The target is a DUF4258 domain-containing protein from Desulfonatronovibrionaceae, possibly just one domain of it.

Target sequence: MNTLVKMQEALEKRNIIWRRHVLSRMLERNISRDDVFNAIQDGEIIESYPEDKPYPSYLISGFSGNKRIHVVASWDDGAQAVYIITAYIPDEDHFQENGIARKARQ

The binder is an antibody Fv, starting as: VH: EVQLQQSGPELVKPGASVKVSCKASGYTSTPGRMYWVKQNHGESLEWIAYIRIPIGITFYNQKFQGKATVTLDKSSSTAFMHLNSLTSEDSAVYYCARQHDIDFFWGQGTLVTVSA VL: QAVVTQESALTTSPGETVTLTCRSSTGAIGDNHRVNWVQEKPDHLFSGLIGVANYRLPGVPARFSGSLTGDKAVLTITGAQTEDEAIYFCALTDIRGAVFGGGTKLTVL

Predicted complex (target, then binder):
Amino acid sequence: MNTLVKMQEALEKRNIIWRRHVLSRMLERNISRDDVFNAIQDGEIIESYPEDKPYPSYLISGFSGNKRIHVVASWDDGAQAVYIITAYIPDEDHFQENGIARKARQ
Amino acid sequence: EVQLQQSGPELVKPGASVKVSCKASGYTSTPGRMYWVKQNHGESLEWIAYIRIPIGITFYNQKFQGKATVTLDKSSSTAFMHLNSLTSEDSAVYYCARQHDIDFFWGQGTLVTVSA
Amino acid sequence: QAVVTQESALTTSPGETVTLTCRSSTGAIGDNHRVNWVQEKPDHLFSGLIGVANYRLPGVPARFSGSLTGDKAVLTITGAQTEDEAIYFCALTDIRGAVFGGGTKLTVL
Repeated sequence: MNTLVKMQEALEKRNIIWRRHVLSRMLERNISRDDVFNAIQDGEIIESYPEDKPYPSYLISGFSGNKRIHVVASWDDGAQAVYIITAYIPDEDHFQENGIARKARQ
Repeated sequence: EVQLQQSGPELVKPGASVKVSCKASGYTSTPGRMYWVKQNHGESLEWIAYIRIPIGITFYNQKFQGKATVTLDKSSSTAFMHLNSLTSEDSAVYYCARQHDIDFFWGQGTLVTVSA
Repeated sequence: QAVVTQESALTTSPGETVTLTCRSSTGAIGDNHRVNWVQEKPDHLFSGLIGVANYRLPGVPARFSGSLTGDKAVLTITGAQTEDEAIYFCALTDIRGAVFGGGTKLTVL
């Protein structure tokens, strides 16, 4: 079972953890908790960071309504819990028009 | 690109059941939704249900609660819709459609005819 | 339940620009609904055109574009061609399900 499916199952059980600094940055970006939930439920992992500590992290791209949302989440396999690290709306300066493939960095 | 192949037409009697299949030719472990849609003789479309791929969680249009049951066979990349207690009002073309990211791919349709 | 309204029929000519609209009875079509456009050609041949309000599916001709304007979703065909004669459905999807519009029959003469 892939990690994204495990994260989606955890969301159904409300086993998702939001840090205070994440929530304030989401507010600045006009991204709701529901936006993040929707993006993970209908999204896909587009990058993986298996070396991240204390848990591996993943970049998830998905839609909430007509907005593409990027969510960086870490997965605690022992607790079956998702930790939301950050969320943002991808821009054309860093991602191609599909919102998934990274553009070359200058 | 995902292609969806549906099972062939069904001619059945009132009161019978039918099971429509929808086989994906692409990789189906990628998360998404498989929608089931009824096209009435007036060409209107009604959403019946969707099933989330691969987790298998289902959502139903209340109108079709008790009439339709959708399932997923992950090993064969095949989704199913079972319609029970058929009447002439169930005669229609039924579609599966897969939503993933920006994609929205449709099956070719399955004609179900309920005739005495 | 939401009702999604589309023009029942439109007529255009080859080379003309035509716009098709899609409205929801529950108010503005905004960021809370994912909007899809689907083309139906003869013999019940359905093809996705716009998978999200402004994103064209792979292989769809560039003359098709989607947008959100105020309280409606719009499909624009810039330079219509005779093969564009079809029925066009919009669909609003969210976590609870989907609602389809009644479809617009486009005639290209």

The site spans a helical face from L4 to E12, the largely acidic stretch Q41 to E44, and F63 to R68. H: and L: mark the binder's heavy and light chains, unprefixed residues are the target's, and numbering runs sequentially along each chain. Every structure and binding effect here comes from computer prediction, not laboratory testing. Each design is built on and compared with the best so far, the incumbent.

## Design 1: L:H33Y

Q: L:H33, in CDR-L1, hydrogen-bonds to N66 through its backbone. With L:H33Y, would you predict a stronger or weaker binder?

A: Neither; the prediction is comparable, and the incumbent stays. Tyrosine keeps the backbone bond, which probably depends little on the side chain.

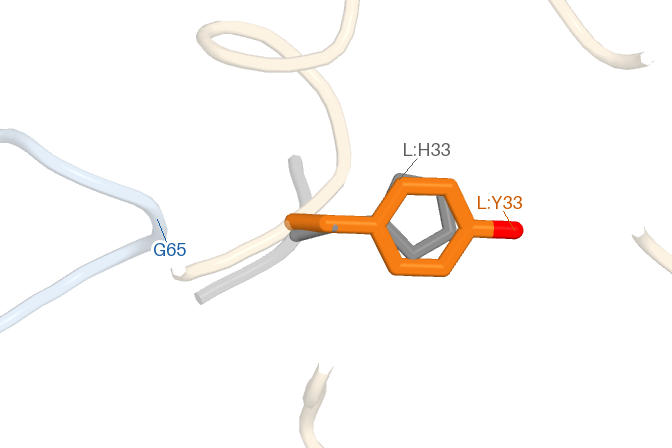
L:H33Y near G65, with the old side chain gray, the new one orange and target residues blue. In every panel, a dashed line is a polar contact in that particular model; the text counts only contacts that most of the models share.

## Design 2: H:R52D

Q: H:R52, in CDR-H2, forms a salt bridge with E12 and a hydrogen bond to Q41. Is H:R52D expected to keep, gain or lose binding?

A: It is expected to lose a great deal, and no reliable pose emerges. Aspartate probably cannot reach those partners, and brings negative charge to an acidic surface.

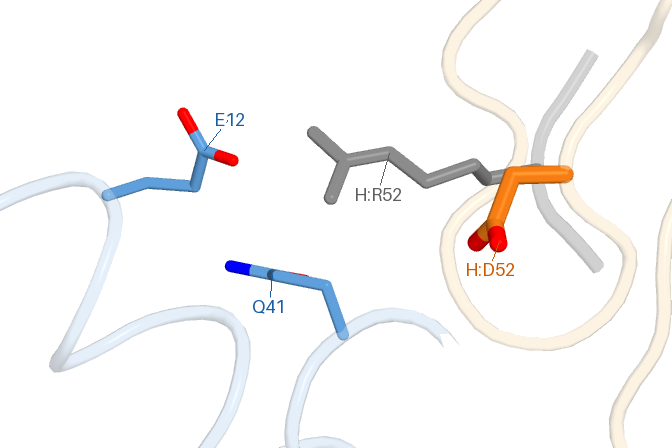
H:R52D with E12 and Q41.

## Design 3: H:I102S

Q: H:I102, in CDR-H3, rests against F63. How would you rate the predicted effect of H:I102S on binding?

A: Harmful, most likely. Serine only grazes F63, suggesting that the aromatic ring needs a larger, nonpolar partner.

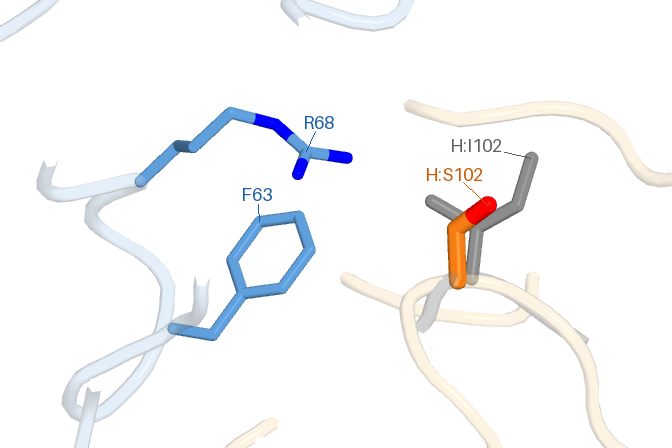
H:I102S with F63 and R68.

## Design 4: H:R33H

Q: H:R33, in CDR-H1, makes a salt bridge with D42. Does H:R33H reduce the modelled hold on the target?

A: No, the modelled hold is about the same, and arginine stays. Histidine hydrogen-bonds to D42 and lies against it. Among other shifts, L:R34 leaves G65 to form a salt bridge with D42, which may compensate.

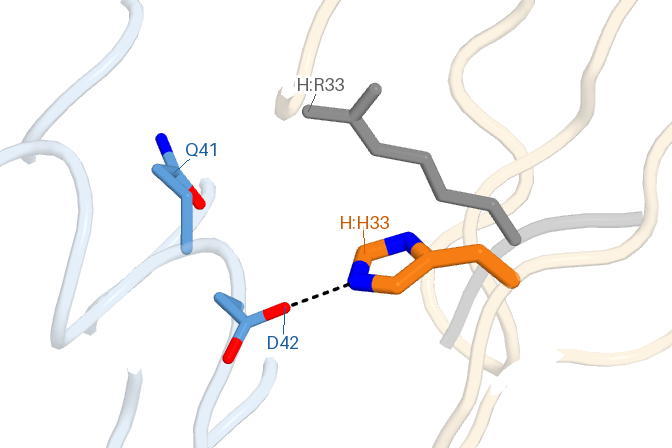
H:R33H with Q41 and D42.

## Design 5: H:P31S

Q: H:P31, in CDR-H1, touches L4. Would you predict stronger or weaker binding with H:P31S?

A: Stronger, by prediction, and this becomes the incumbent. Serine hydrogen-bonds to the G43 backbone and to E44. Unlike proline, it offers a hydroxyl and a backbone NH, donors that seem to suit this polar edge.

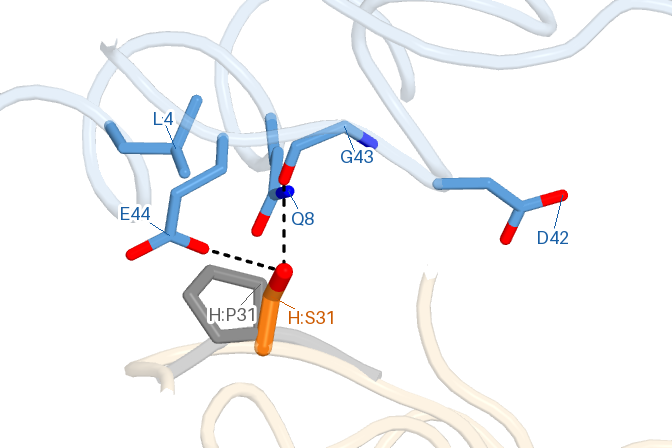
H:P31S with L4, G43 and E44.

## Design 6: L:R34K

Q: L:R34, in CDR-L1, lies against F63 and G65. Should we expect L:R34K to keep, gain or lose binding?

A: We should expect a loss. Lysine keeps F63 and forms a salt bridge with D42, but gives up G65. Arginine's flat guanidinium group may fit this surface better.

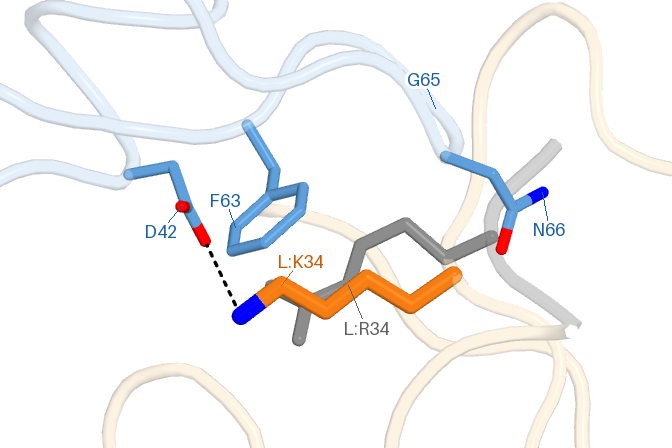
L:R34K with D42, F63 and G65.

## Design 7: L:V52I

Q: L:V52, in CDR-L2, packs against F63 and N66. How does L:V52I rate for predicted binding?

A: Probably harmful. Isoleucine keeps both partners, while L:Y55 gains contact with E97 and H:H100 loses its packing against E44. The extra bulk may nudge the interface, though the contacts give no clear explanation.

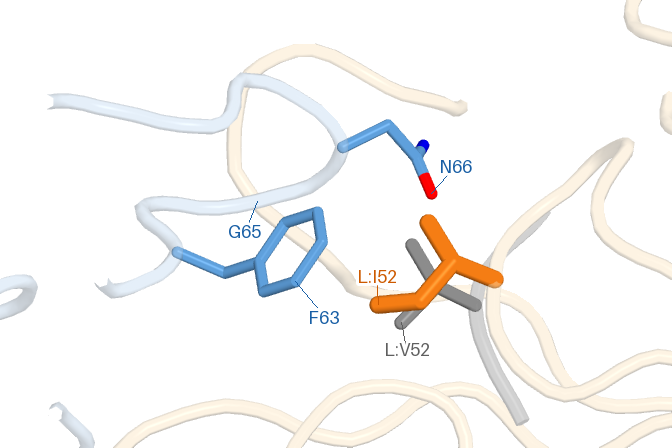
L:V52I with F63 and N66.

## Design 8: H:I55D

Q: H:I55, in CDR-H2, sits on Q8 and E9. Does H:I55D loosen the predicted hold?

A: Yes, the predicted hold is reduced. Aspartate touches V5 instead, H:P54 loses V5, and the hydrogen bonds from H:S31 to G43 and H:R52 to Q41 disappear. Lost nonpolar surface is a likely cause, perhaps compounded by repulsion from E9.

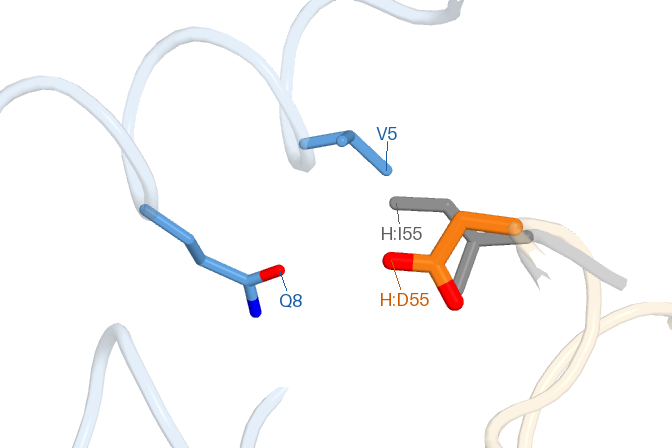
H:I55D with V5 and Q8, the old binder overlaid on the new pose.

## Design 9: H:S29G

Q: H:S29, in CDR-H1, only brushes E44. Would you call H:S29G a stronger or weaker binder in the model?

A: Stronger in the model, so it joins H:P31S in the incumbent. Glycine also just brushes E44. H:R52 trades a hydrogen bond to Q41 for a salt bridge with D42, while H:I55 loses E9 and L:A53 its backbone bond to N66. These mixed changes leave the cause unclear; glycine may let the loop settle more comfortably.

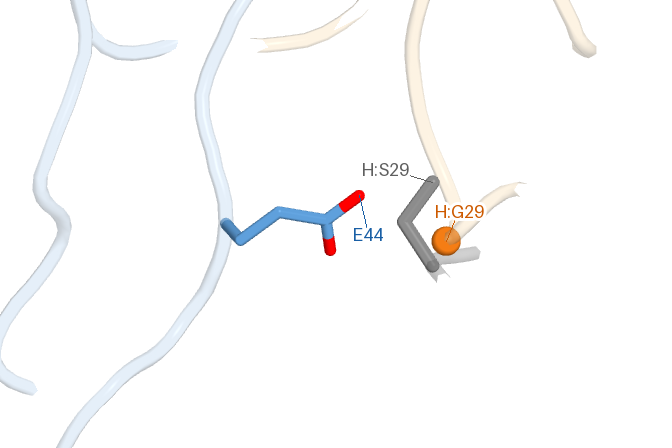
H:S29G with E44.

## Design 10: L:R34K

Q: In the new incumbent, L:R34 rests on G65. Is L:R34K now expected to keep, gain or lose binding?

A: It is again expected to lose. Lysine leaves G65 for F63 and D42, and H:R52 loses its own bridge to D42. The two may compete for that carboxylate, although this cannot explain the earlier loss.

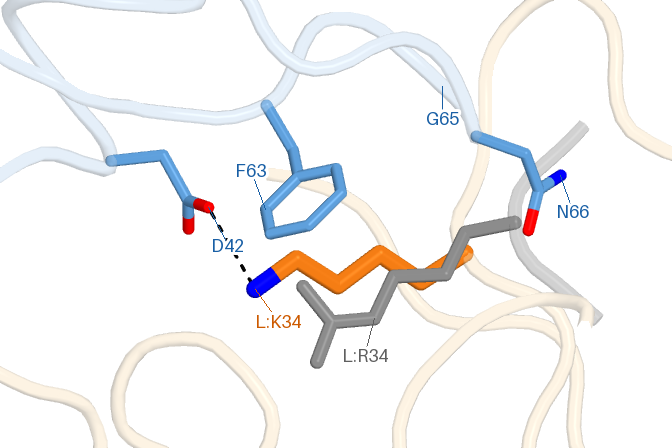
L:R34K with D42, F63 and G65.

## Design 11: H:I55S

Q: H:I55 now packs against Q8. How would you rate H:I55S for computed binding?

A: Harmful, most likely. Serine makes no lasting contact with the target. Since both a neutral and an acidic replacement fall short, isoleucine's nonpolar bulk appears to be what matters.

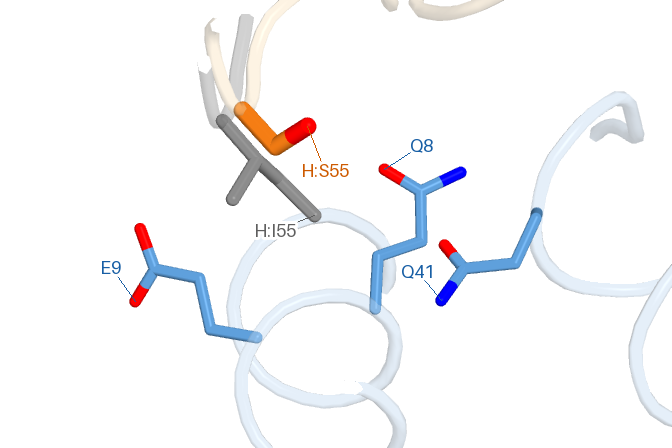
H:I55S with Q8 and E9.

## Design 12: L:N32Q

Q: L:N32, in CDR-L1, lightly touches G65. Does L:N32Q reduce the predicted hold?

A: No, the prediction is essentially unchanged, and the incumbent stands. Glutamine skims D35, S64 and G65, and L:A53 regains its backbone bond to N66. The longer amide apparently finds no firm partner.

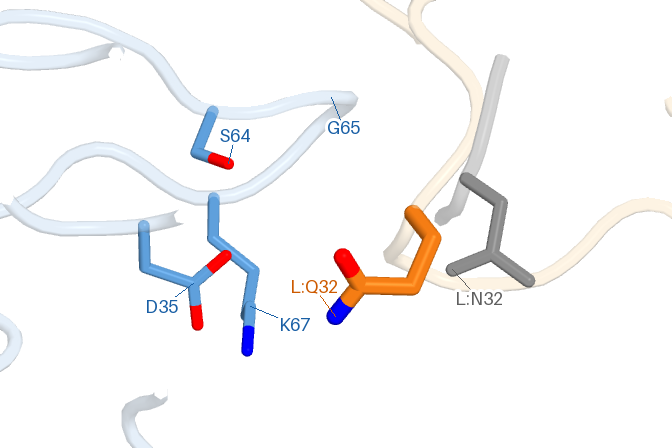
L:N32Q with D35, S64 and G65.

## Design 13: H:G29F

Q: H:G29 has only glancing contact with E44. Would you predict a stronger or weaker binder from H:G29F?

A: Much weaker, the model says. Phenylalanine finds no stable target contact. Despite some gains elsewhere, H:T30 loses its hydrogen bonds to E44 and H:S31 its bond to G43. The large ring probably distorts the loop that presents them.

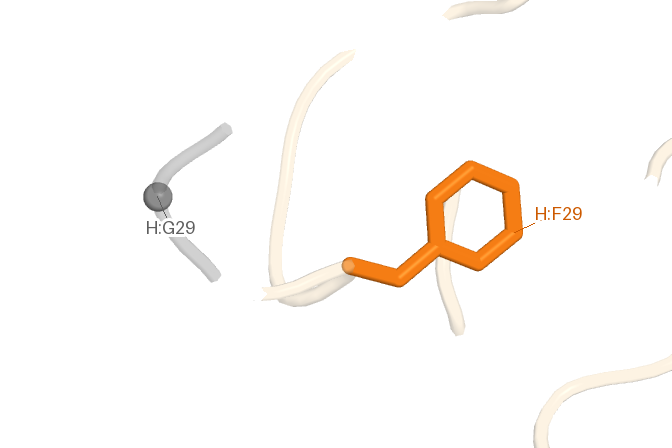
H:G29F, with the old binder overlaid on the new pose and no target residue close enough to draw.

## Design 14: H:R52I

Q: H:R52 now lies against Q41, hydrogen-bonds to its backbone and forms a salt bridge with D42. Is H:R52I expected to keep, gain or lose binding?

A: A heavy loss is expected, with no dependable pose. Isoleucine adds no negative charge yet fails as aspartate does, suggesting that arginine's reach, positive charge and donors are needed.

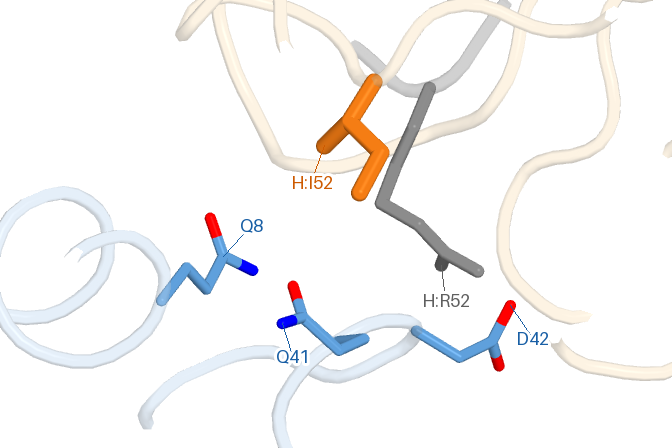
H:R52I with Q8, Q41 and D42.

## Design 15: L:D31L

Q: L:D31, in CDR-L1, makes a backbone-to-backbone hydrogen bond with N66 and touches K67. How would you rate the predicted effect of L:D31L?

A: Probably harmful. Leucine merely grazes N38, S64 and G65. H:R33 and H:R52 lose their salt bridges with D42, while L:R34 gains one. Aspartate likely suits the positive K67 and helps position the loop.

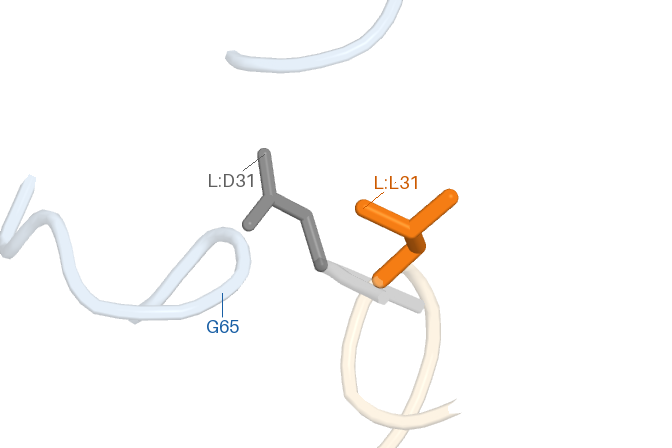
L:D31L near G65, the old binder overlaid on the new pose.

## Design 16: H:P54L

Q: H:P54, in CDR-H2, contacts V5. Does H:P54L reduce the modelled hold?

A: No, the modelled hold becomes firmer, making this the incumbent. Leucine covers L4, V5 and Q8, H:I55 adds V5 and E9, and H:R52 hydrogen-bonds to Q8. Fuller nonpolar packing on the helix seems to outweigh losing the H:R52 bridge to D42 and a hydrogen bond from H:T30 to E44.

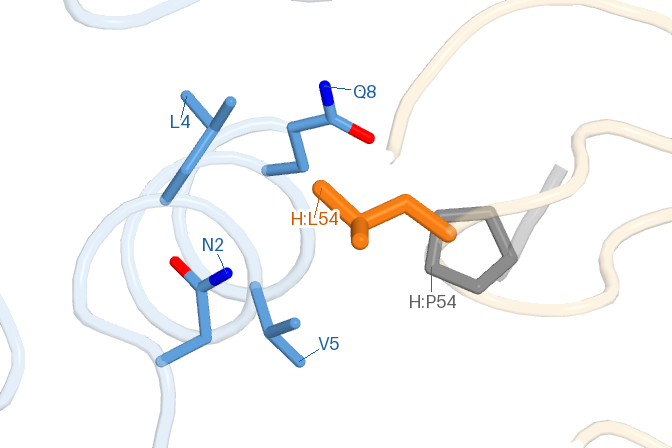
H:P54L with L4, V5 and Q8.

## What this target wants

The best design overall carries H:S29G/P31S/P54L. It is predicted to bind far better than the start, with a confidently modelled interface.

Final sequence: VH: EVQLQQSGPELVKPGASVKVSCKASGYTGTSGRMYWVKQNHGESLEWIAYIRILIGITFYNQKFQGKATVTLDKSSSTAFMHLNSLTSEDSAVYYCARQHDIDFFWGQGTLVTVSA VL: QAVVTQESALTTSPGETVTLTCRSSTGAIGDNHRVNWVQEKPDHLFSGLIGVANYRLPGVPARFSGSLTGDKAVLTITGAQTEDEAIYFCALTDIRGAVFGGGTKLTVL

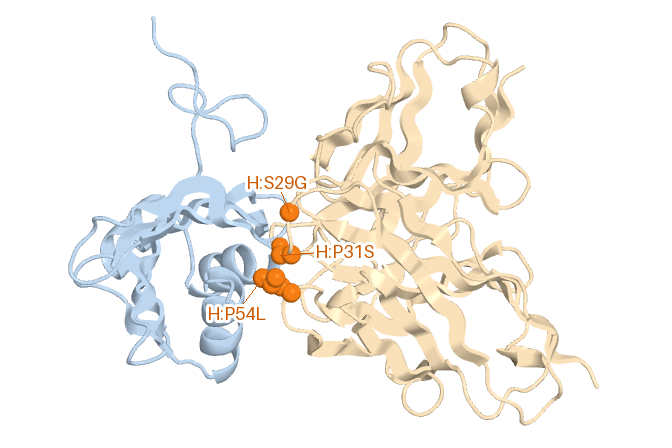
The final complex, target pale blue and binder pale orange, with side chains that differ from the start as orange spheres.

On the helix, the predictions favor sizeable nonpolar side chains, H:L54 and H:I55, beside arginine at H:52, which reaches Q8, E12 and Q41. Along D42 to E44 they favor hydrogen-bond donors: serine at H:31 and arginine or histidine at H:33, supported by glycine at H:29.

Around F63 they favor nonpolar H:I102 and compact L:V52, with L:R34 on G65 and acidic L:D31 paired with K67. N66 is held largely through the binder's backbone, and L:32 and L:33 tolerate the similar residues tried. H:H100 with E44 and H:D101 with R68 also contribute contacts, but are untested.

The predictions argue most strongly against replacing H:R52 or putting a bulky ring at H:29. They also disfavor small polar residues at H:55 and H:102, leucine at L:31, lysine at L:34 and isoleucine at L:52.